Interviewer: The target is a phage tail assembly protein from Pseudomonadota.

Its sequence: MAQAKENTTAHVSEPIELDTPIQRGDTTIEQITLRKPASGELRGVNLADVLQMQTDALIKLIPRLSNPSLTEHEVRQMDPADLVQCGGEIAGFLLTKRARGEAA

The starting minibinder: SNELDKELKKLFKYLTKRDLYDILKKIDSPLAEFLLKIVEIQMDTPGVTVALGKLIMRQFKRYNKKAYREFAKLVKETVKKKQ

Predicted structure:
Amino acid sequence: MAQAKENTTAHVSEPIELDTPIQRGDTTIEQITLRKPASGELRGVNLADVLQMQTDALIKLIPRLSNPSLTEHEVRQMDPADLVQCGGEIAGFLLTKRARGEAA
Amino acid sequence: SNELDKELKKLFKYLTKRDLYDILKKIDSPLAEFLLKIVEIQMDTPGVTVALGKLIMRQFKRYNKKAYREFAKLVKETVKKKQ
């Protein structure tokens, strides 16, 4: 019944069901969540590239934000439809709050 | 609301990238303007187009329920014209 264990619920995406599940040895990842990046998590990643959903930026950023944590290799192999979903959620975290006028 | 989501998801397969672009242009919202830019740069394949529809639906439903309802209306109208 309790879903309130995580203090980051306001900054975590709804579950993303992967169109193409990710194989990790004997484990299959069928869905992930993404959380809003903190400033330190953008380190080494160009913000403009994230906002434009550039693949190279997403390959670096998704592993830092996903639950379960994905590797860069796994993100490189991701179905383009799944990558669009993930990139859109991340970009939405960065721009949608400002568009709504939400105070930080 | 969940019923509307299920209905919309079934309709996205009938839309093209151009359809999503035209729909977003009709929605007066900064979020719609941002999503339109995302649509413009994506591949024009059925799988990606369905994924874009789902993304737009999730973003509007989460952040702008008025735009969500407007999006749903425009999707239904667009698919209806194709039939």

Designer: All structures and changes in binding here are computed from modelled interfaces, not measured.

Interviewer: The first trial pairs Q42F in the binder's helix 3 with Q59N in helix 4. What happens?

Designer: The pair ranks about level with the start, which remains the working design. Q42 only grazes target M53 and V84, whereas phenylalanine rests against both, and binder V48 and A51 also settle onto V84. Meanwhile, the shorter asparagine loses Q59's hydrogen bond to target E89. A gain may be cancelling a loss, but this trial cannot separate them.

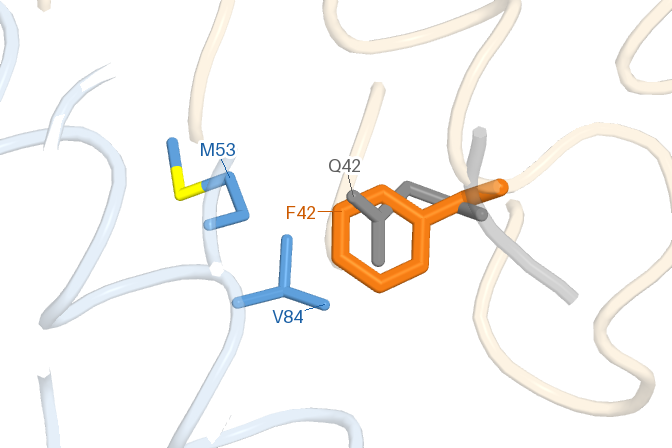
Q42F beside target M53 and V84, with the old side chain gray, the new one orange and target residues blue. Only one of the repeated predictions is pictured each time, with dashes for its possible hydrogen bonds; the text counts only contacts that most of the models share.

Interviewer: What about Y63R, in helix 4?

Designer: It is a poorer predicted binder. The tyrosine lies against target R100, and arginine would put a positive charge beside another. Repulsion is plausible, though the variant cannot be placed reliably enough to tell.

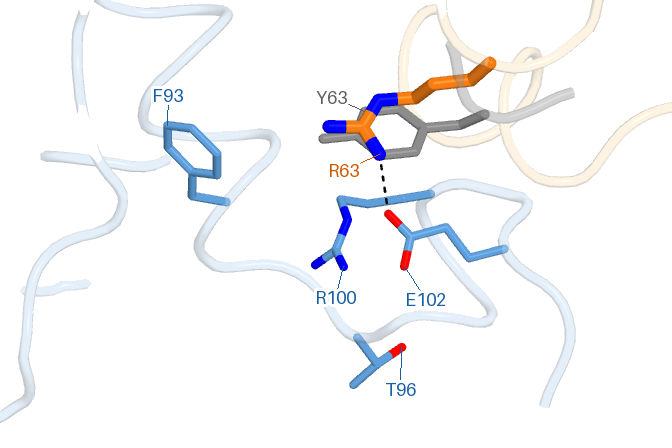
Y63R with target F93, T96, R100 and E102.

Interviewer: And the opposite charge, Y63E, together with V48Y in a binder loop?

Designer: That combination scores below the working design. V48 lightly brushes target P80, A81 and V84, and tyrosine may be too bulky there. Glutamate could complement target R100, but it removes the ring that lay against it. With two swaps and an uncertain binding arrangement, neither can be singled out.

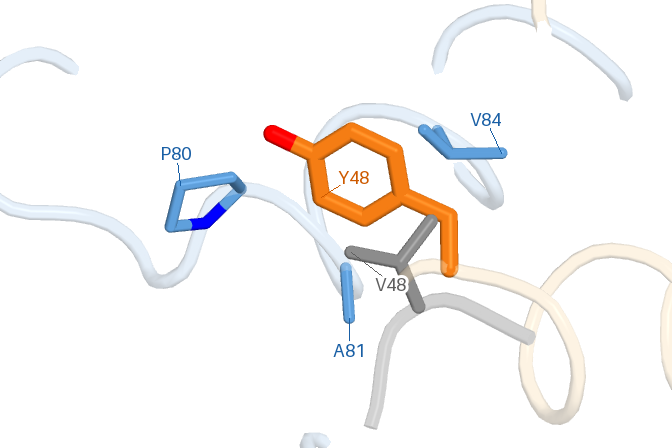
V48Y with target P80, A81 and V84.

Interviewer: How does R58Y fare in helix 4?

Designer: It ranks lower. R58 hydrogen-bonds to the backbone of target E14 and P15, leans on E14 and forms a salt bridge with target E89. The variant's placement is unclear, but tyrosine lacks both the charge and the spread of hydrogen-bond donors, so it probably cannot do the same work.

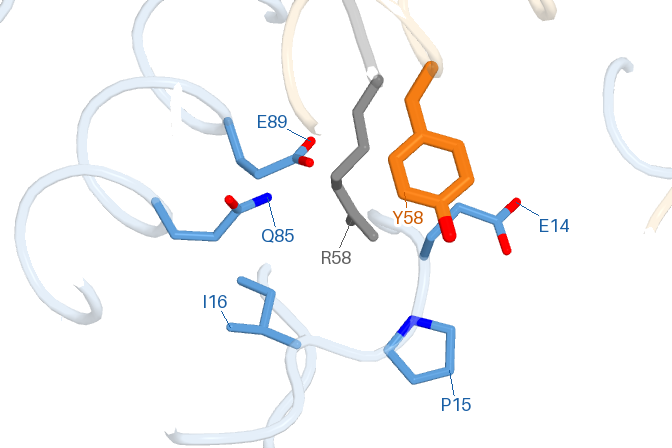
R58Y with target E14, P15, I16, Q85 and E89.

Interviewer: One helical turn along, what does R62V do?

Designer: It is predicted to be tolerated, with no real change in rank, so the working design keeps arginine. R62's hydrogen bond to the backbone of target V12 gives way to a faint contact with target E14. Binder R58 also loses its bond to the E14 backbone, while binder V48 gains contact with target V84. That V12 bond appears dispensable in this setting.

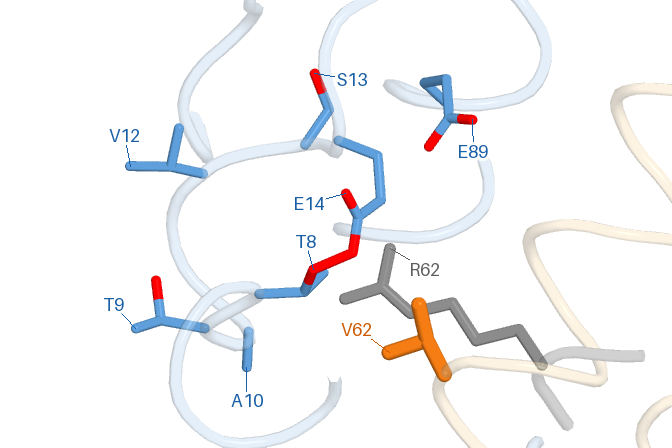
R62V with target T9, A10, V12 and E14.

Interviewer: Back in helix 3, how about Q42L alone?

Designer: The modelled interface improves, and this becomes the working design. Where the polar glutamine hardly reached the target, leucine sits against its V84. Binder V48 and A51 close onto the same valine, and R62 gains a hydrogen bond to the backbone of target T9. A nonpolar cluster around V84 is the likely benefit. Phenylalanine made a similar cluster, and its partner swap may have masked the effect.

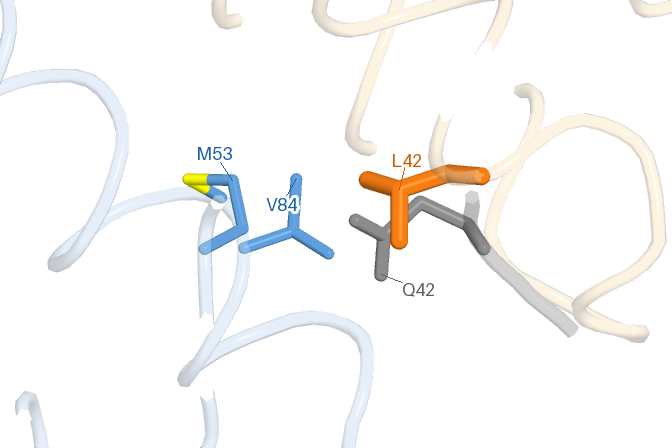
Q42L with target M53 and V84.

Interviewer: What comes of L31K, also in helix 3?

Designer: It is predicted to be damaging. In the working design, L31 lies against target R100 and shares a backbone hydrogen bond with target A99. Lysine keeps neither contact and merely skims target T96. Its positive charge probably makes it a less suitable neighbour for that arginine.

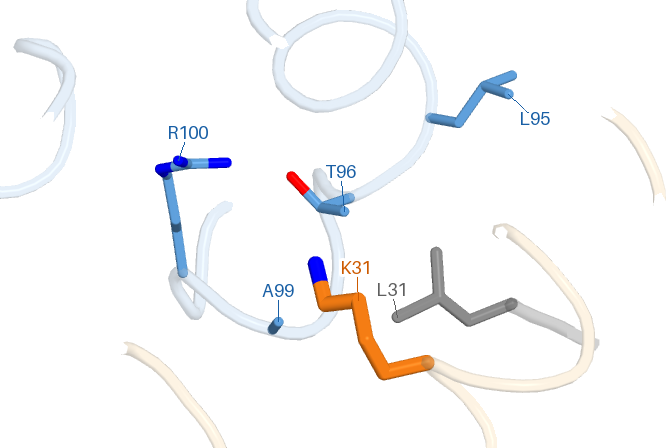
L31K with target L95, T96, A99 and R100.

Interviewer: And L55P, within helix 4?

Designer: That ranks far lower. L55 covers target G88, where the absence of a side chain lets the helices approach closely. The prediction gives no dependable position for the variant. Proline lacks the backbone hydrogen that a helix needs, so it may distort the segment carrying much of the interface.

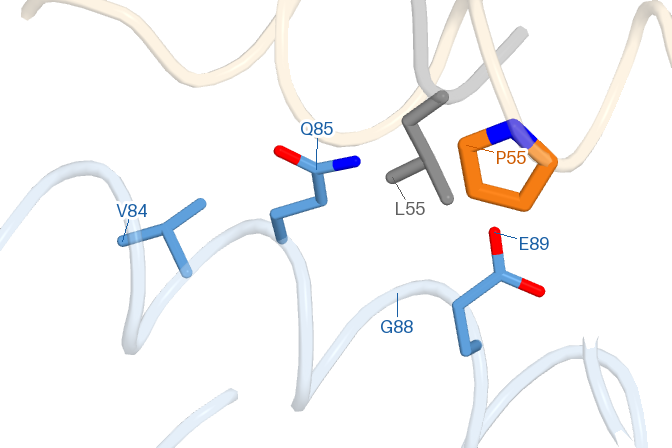
L55P with target V84, Q85, G88 and E89.

Interviewer: What does Q59K do on the same helix?

Designer: The modelled interface deteriorates. At this stage Q59 only brushes target G88, E89 and G92, and lysine does form a salt bridge with E89. However, binder P30 and L31 lose their contacts with target A99, and R58 stops leaning on target E14. The new charge pair apparently does not repay those losses.

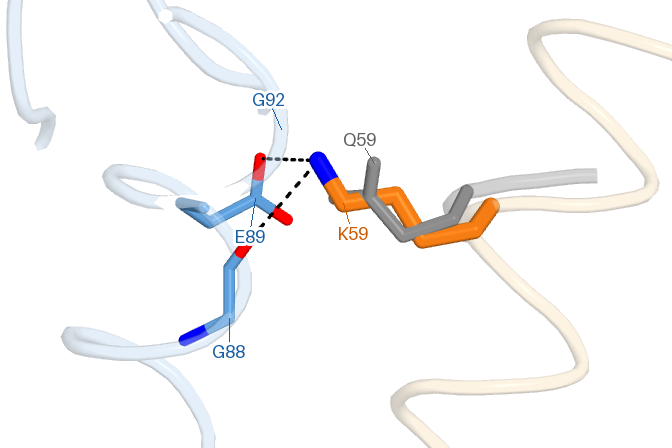
Q59K with target G88, E89 and G92.

Interviewer: The next trial combines V48L in the loop with F71Y in helix 5. How does it rank?

Designer: Higher, and both swaps enter the working design. V48 already meets target P80 and V84, and the longer leucine adds A81. Binder K54 now lies against target Q85 and L55 against target V84, although binder A51 slips off that valine. Position 71 has no consistent target contact with either ring. Fuller coverage by leucine is the more visible explanation, but neither swap is tested alone.

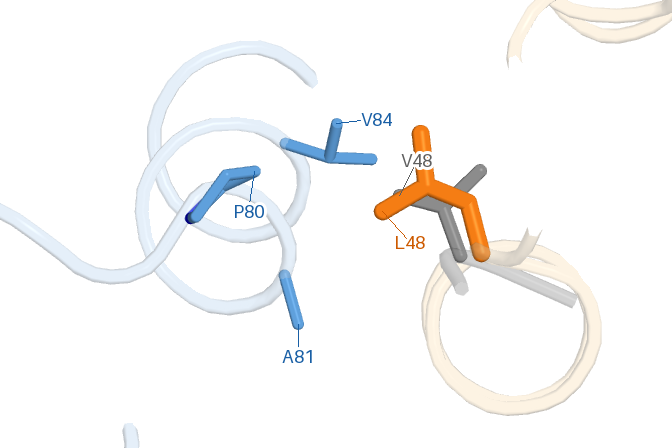
V48L with target P80, A81 and V84.

Interviewer: Returning to binder position 55, what about L55Y?

Designer: It is a much poorer predicted binder. Leucine touches target V84 and G88. Tyrosine stays on G88 and hydrogen-bonds to its backbone, but gives up V84. Binder L48 also loses target A81, and K54 no longer rests on target Q85, though R62 gains contact with target E14. The large ring may keep the helices from seating closely.

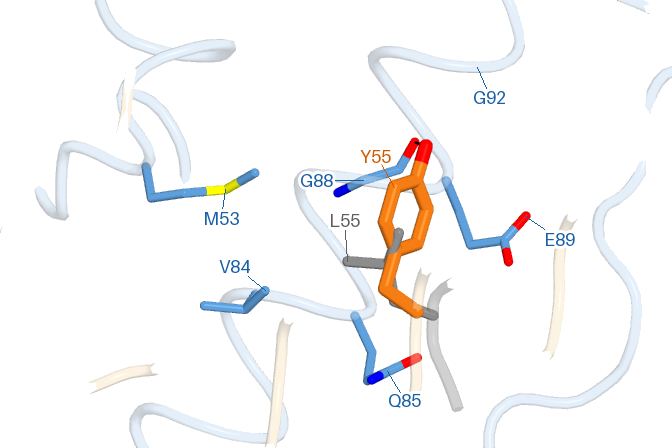
L55Y with target M53, V84, Q85 and G88.

Interviewer: And L55V?

Designer: It scores above the working design and replaces it. Valine keeps target V84 and contacts Q85 instead of G88. Binder A51 regains V84, while binder P30 loses target G101. Alongside proline and tyrosine, this suggests a tight site that suits a compact nonpolar side chain on an ordinary helical backbone.

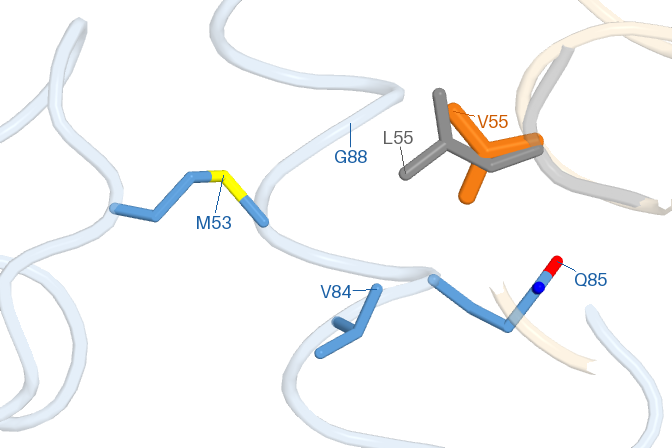
L55V with target M53, V84, Q85 and G88.

Interviewer: What happens with R62W?

Designer: The variant ranks lower. By now R62 hydrogen-bonds to the backbone of target T9, A10 and V12. Tryptophan trades those bonds for surface contact with target T8, A10 and E14. Binder Q59 shifts its hydrogen bond from target E89 to the G88 backbone, and L31 gains a backbone bond with target A99. Since valine was tolerated earlier, the cost may come from the ring's bulk, or from arginine having more to lose in this design.

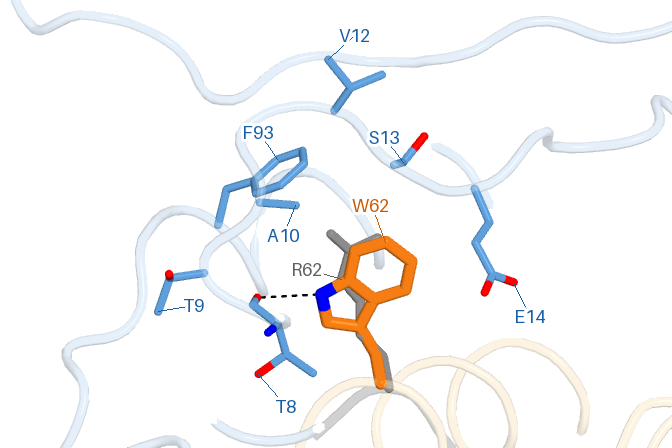
R62W with target T8, T9, A10, V12 and E14.

Interviewer: How does A51F fare in the binder's helix 4?

Designer: It is predicted to be severely damaging. The alanine nestles against target A81 and V84, and its backbone hydrogen-bonds to target Q85. Such a close approach probably leaves no room for a phenyl ring, although there is no trustworthy structure of the variant complex to show it.

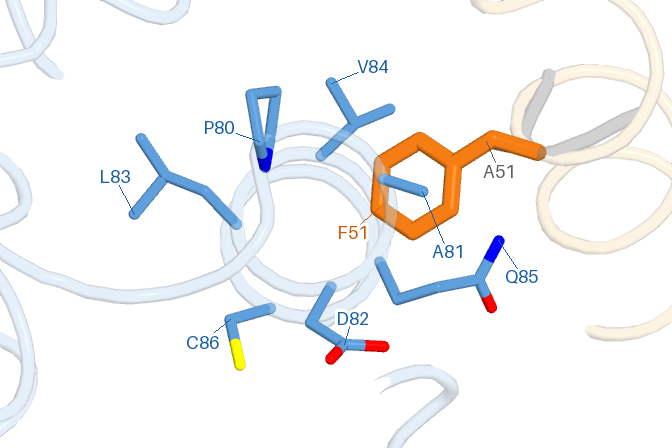
A51F laid onto the earlier design's pose, with target P80 through C86.

Interviewer: What about K54Y, a turn further on?

Designer: The modelled interface deteriorates sharply. K54 forms a salt bridge with target D19 and lies along target Q85. Tyrosine preserves the Q85 contact but cannot pair charges with the aspartate. That loss likely matters, and a regained contact between binder P30 and target G101 does not make up for it.

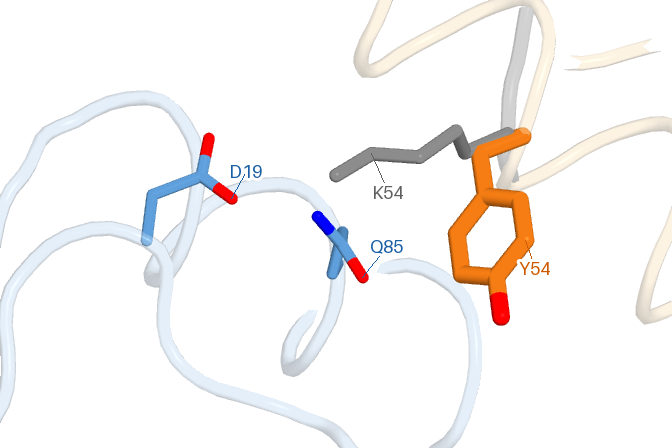
K54Y with target D19 and Q85.

Interviewer: And L52F, in the same binder helix?

Designer: It scores far below the working design. L52 now makes only glancing contact with target V84. Phenylalanine reaches target M53, but binder L42 comes off V84 and binder L48 off target A81. The added bulk seems to disturb its neighbours, so even a lightly engaged position may have little spare room.

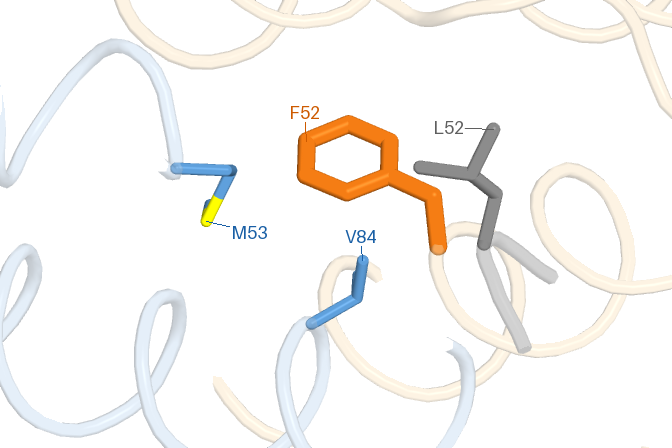
L52F with target M53 and V84.

Interviewer: What does I38L do in helix 3?

Designer: The ranking is essentially unchanged, and isoleucine stays. Both side chains rest against target M53. They share a size and a nonpolar character, and the flexible methionine may accommodate either branching pattern.

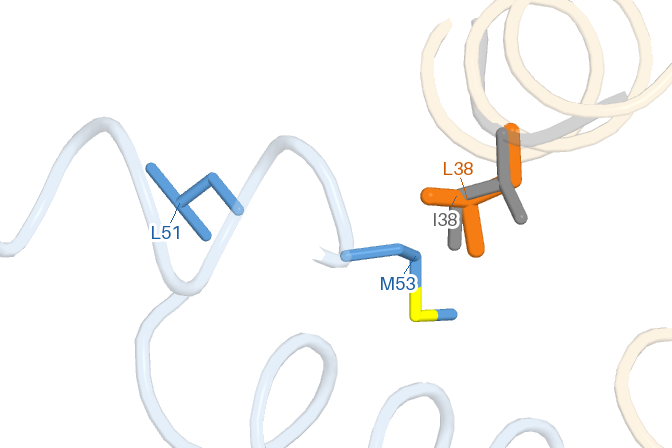
I38L with target L51 and M53.

Interviewer: How about K54E?

Designer: It is a poorer predicted binder. Glutamate loses the salt bridge, brings a like charge near target D19 and scarcely reaches target Q85, while binder F34 gains contact with target L51. Both swaps at position 54 point to the value of lysine's charge, but the contacts do not explain why tyrosine costs more.

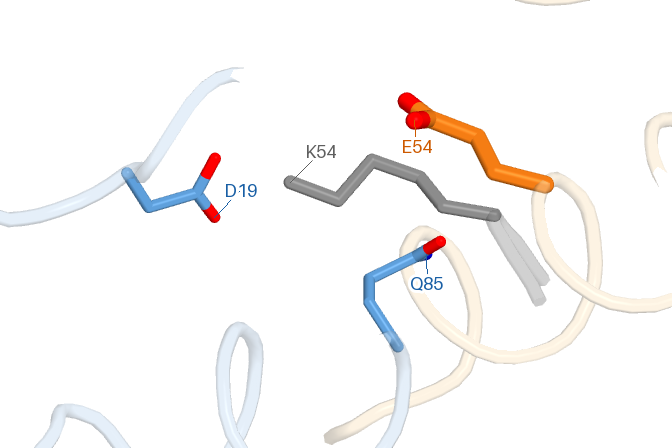
K54E with target D19 and Q85.

Interviewer: Which design comes out best overall?

Designer: The one carrying Q42L, V48L, L55V and F71Y. It ranks far above the start, and its interface is predicted with confidence.

Its sequence: SNELDKELKKLFKYLTKRDLYDILKKIDSPLAEFLLKIVEILMDTPGLTVALGKVIMRQFKRYNKKAYREYAKLVKETVKKKQ

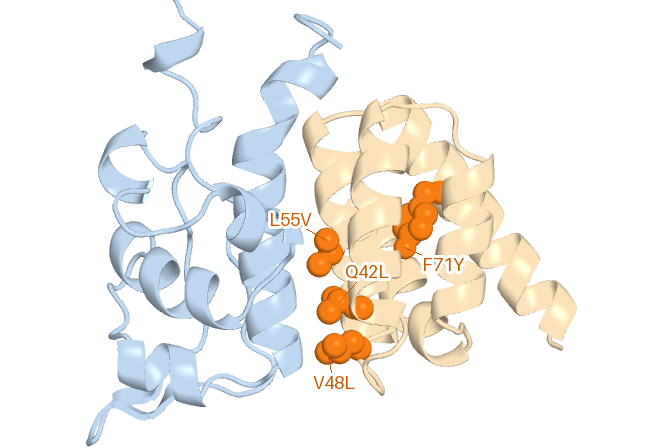
The whole final complex, with the target pale blue, the binder pale orange and side chains that differ from the start as orange spheres.

Interviewer: So what does this target want from a binder?

Designer: The predictions favor closely fitted nonpolar side chains around target P80, A81, V84 and Q85. On the binder, that means leucine at 42, alanine at 51 and valine at 55, plus leucine at 48, whose gain is seen only together with F71Y. Nearby, isoleucine or leucine at 38 covers target M53, I41 meets target Q52, and F34 lies against target A91 and L95.

Around that core, they favor polar partners for the target's acids and loop backbone. Binder K54 pairs with target D19, while R58 pairs with target E89 and bonds to the backbone of E14 and P15. Binder Q59 also reaches E89, and R62 follows the target backbone at T9, A10 and V12, though valine is tolerated there in an earlier design. Tyrosine is preferred at 63, where it ends up against target T96.

They disfavor aromatic rings at binder positions 51, 52, 54 and 55 most strongly, along with proline at 55. Rings at 58 or 62, an acid at 54, and new positive charges at 31, 59 or 63 also rank lower. An added hydrogen bond or salt bridge is best judged alongside the contacts it displaces.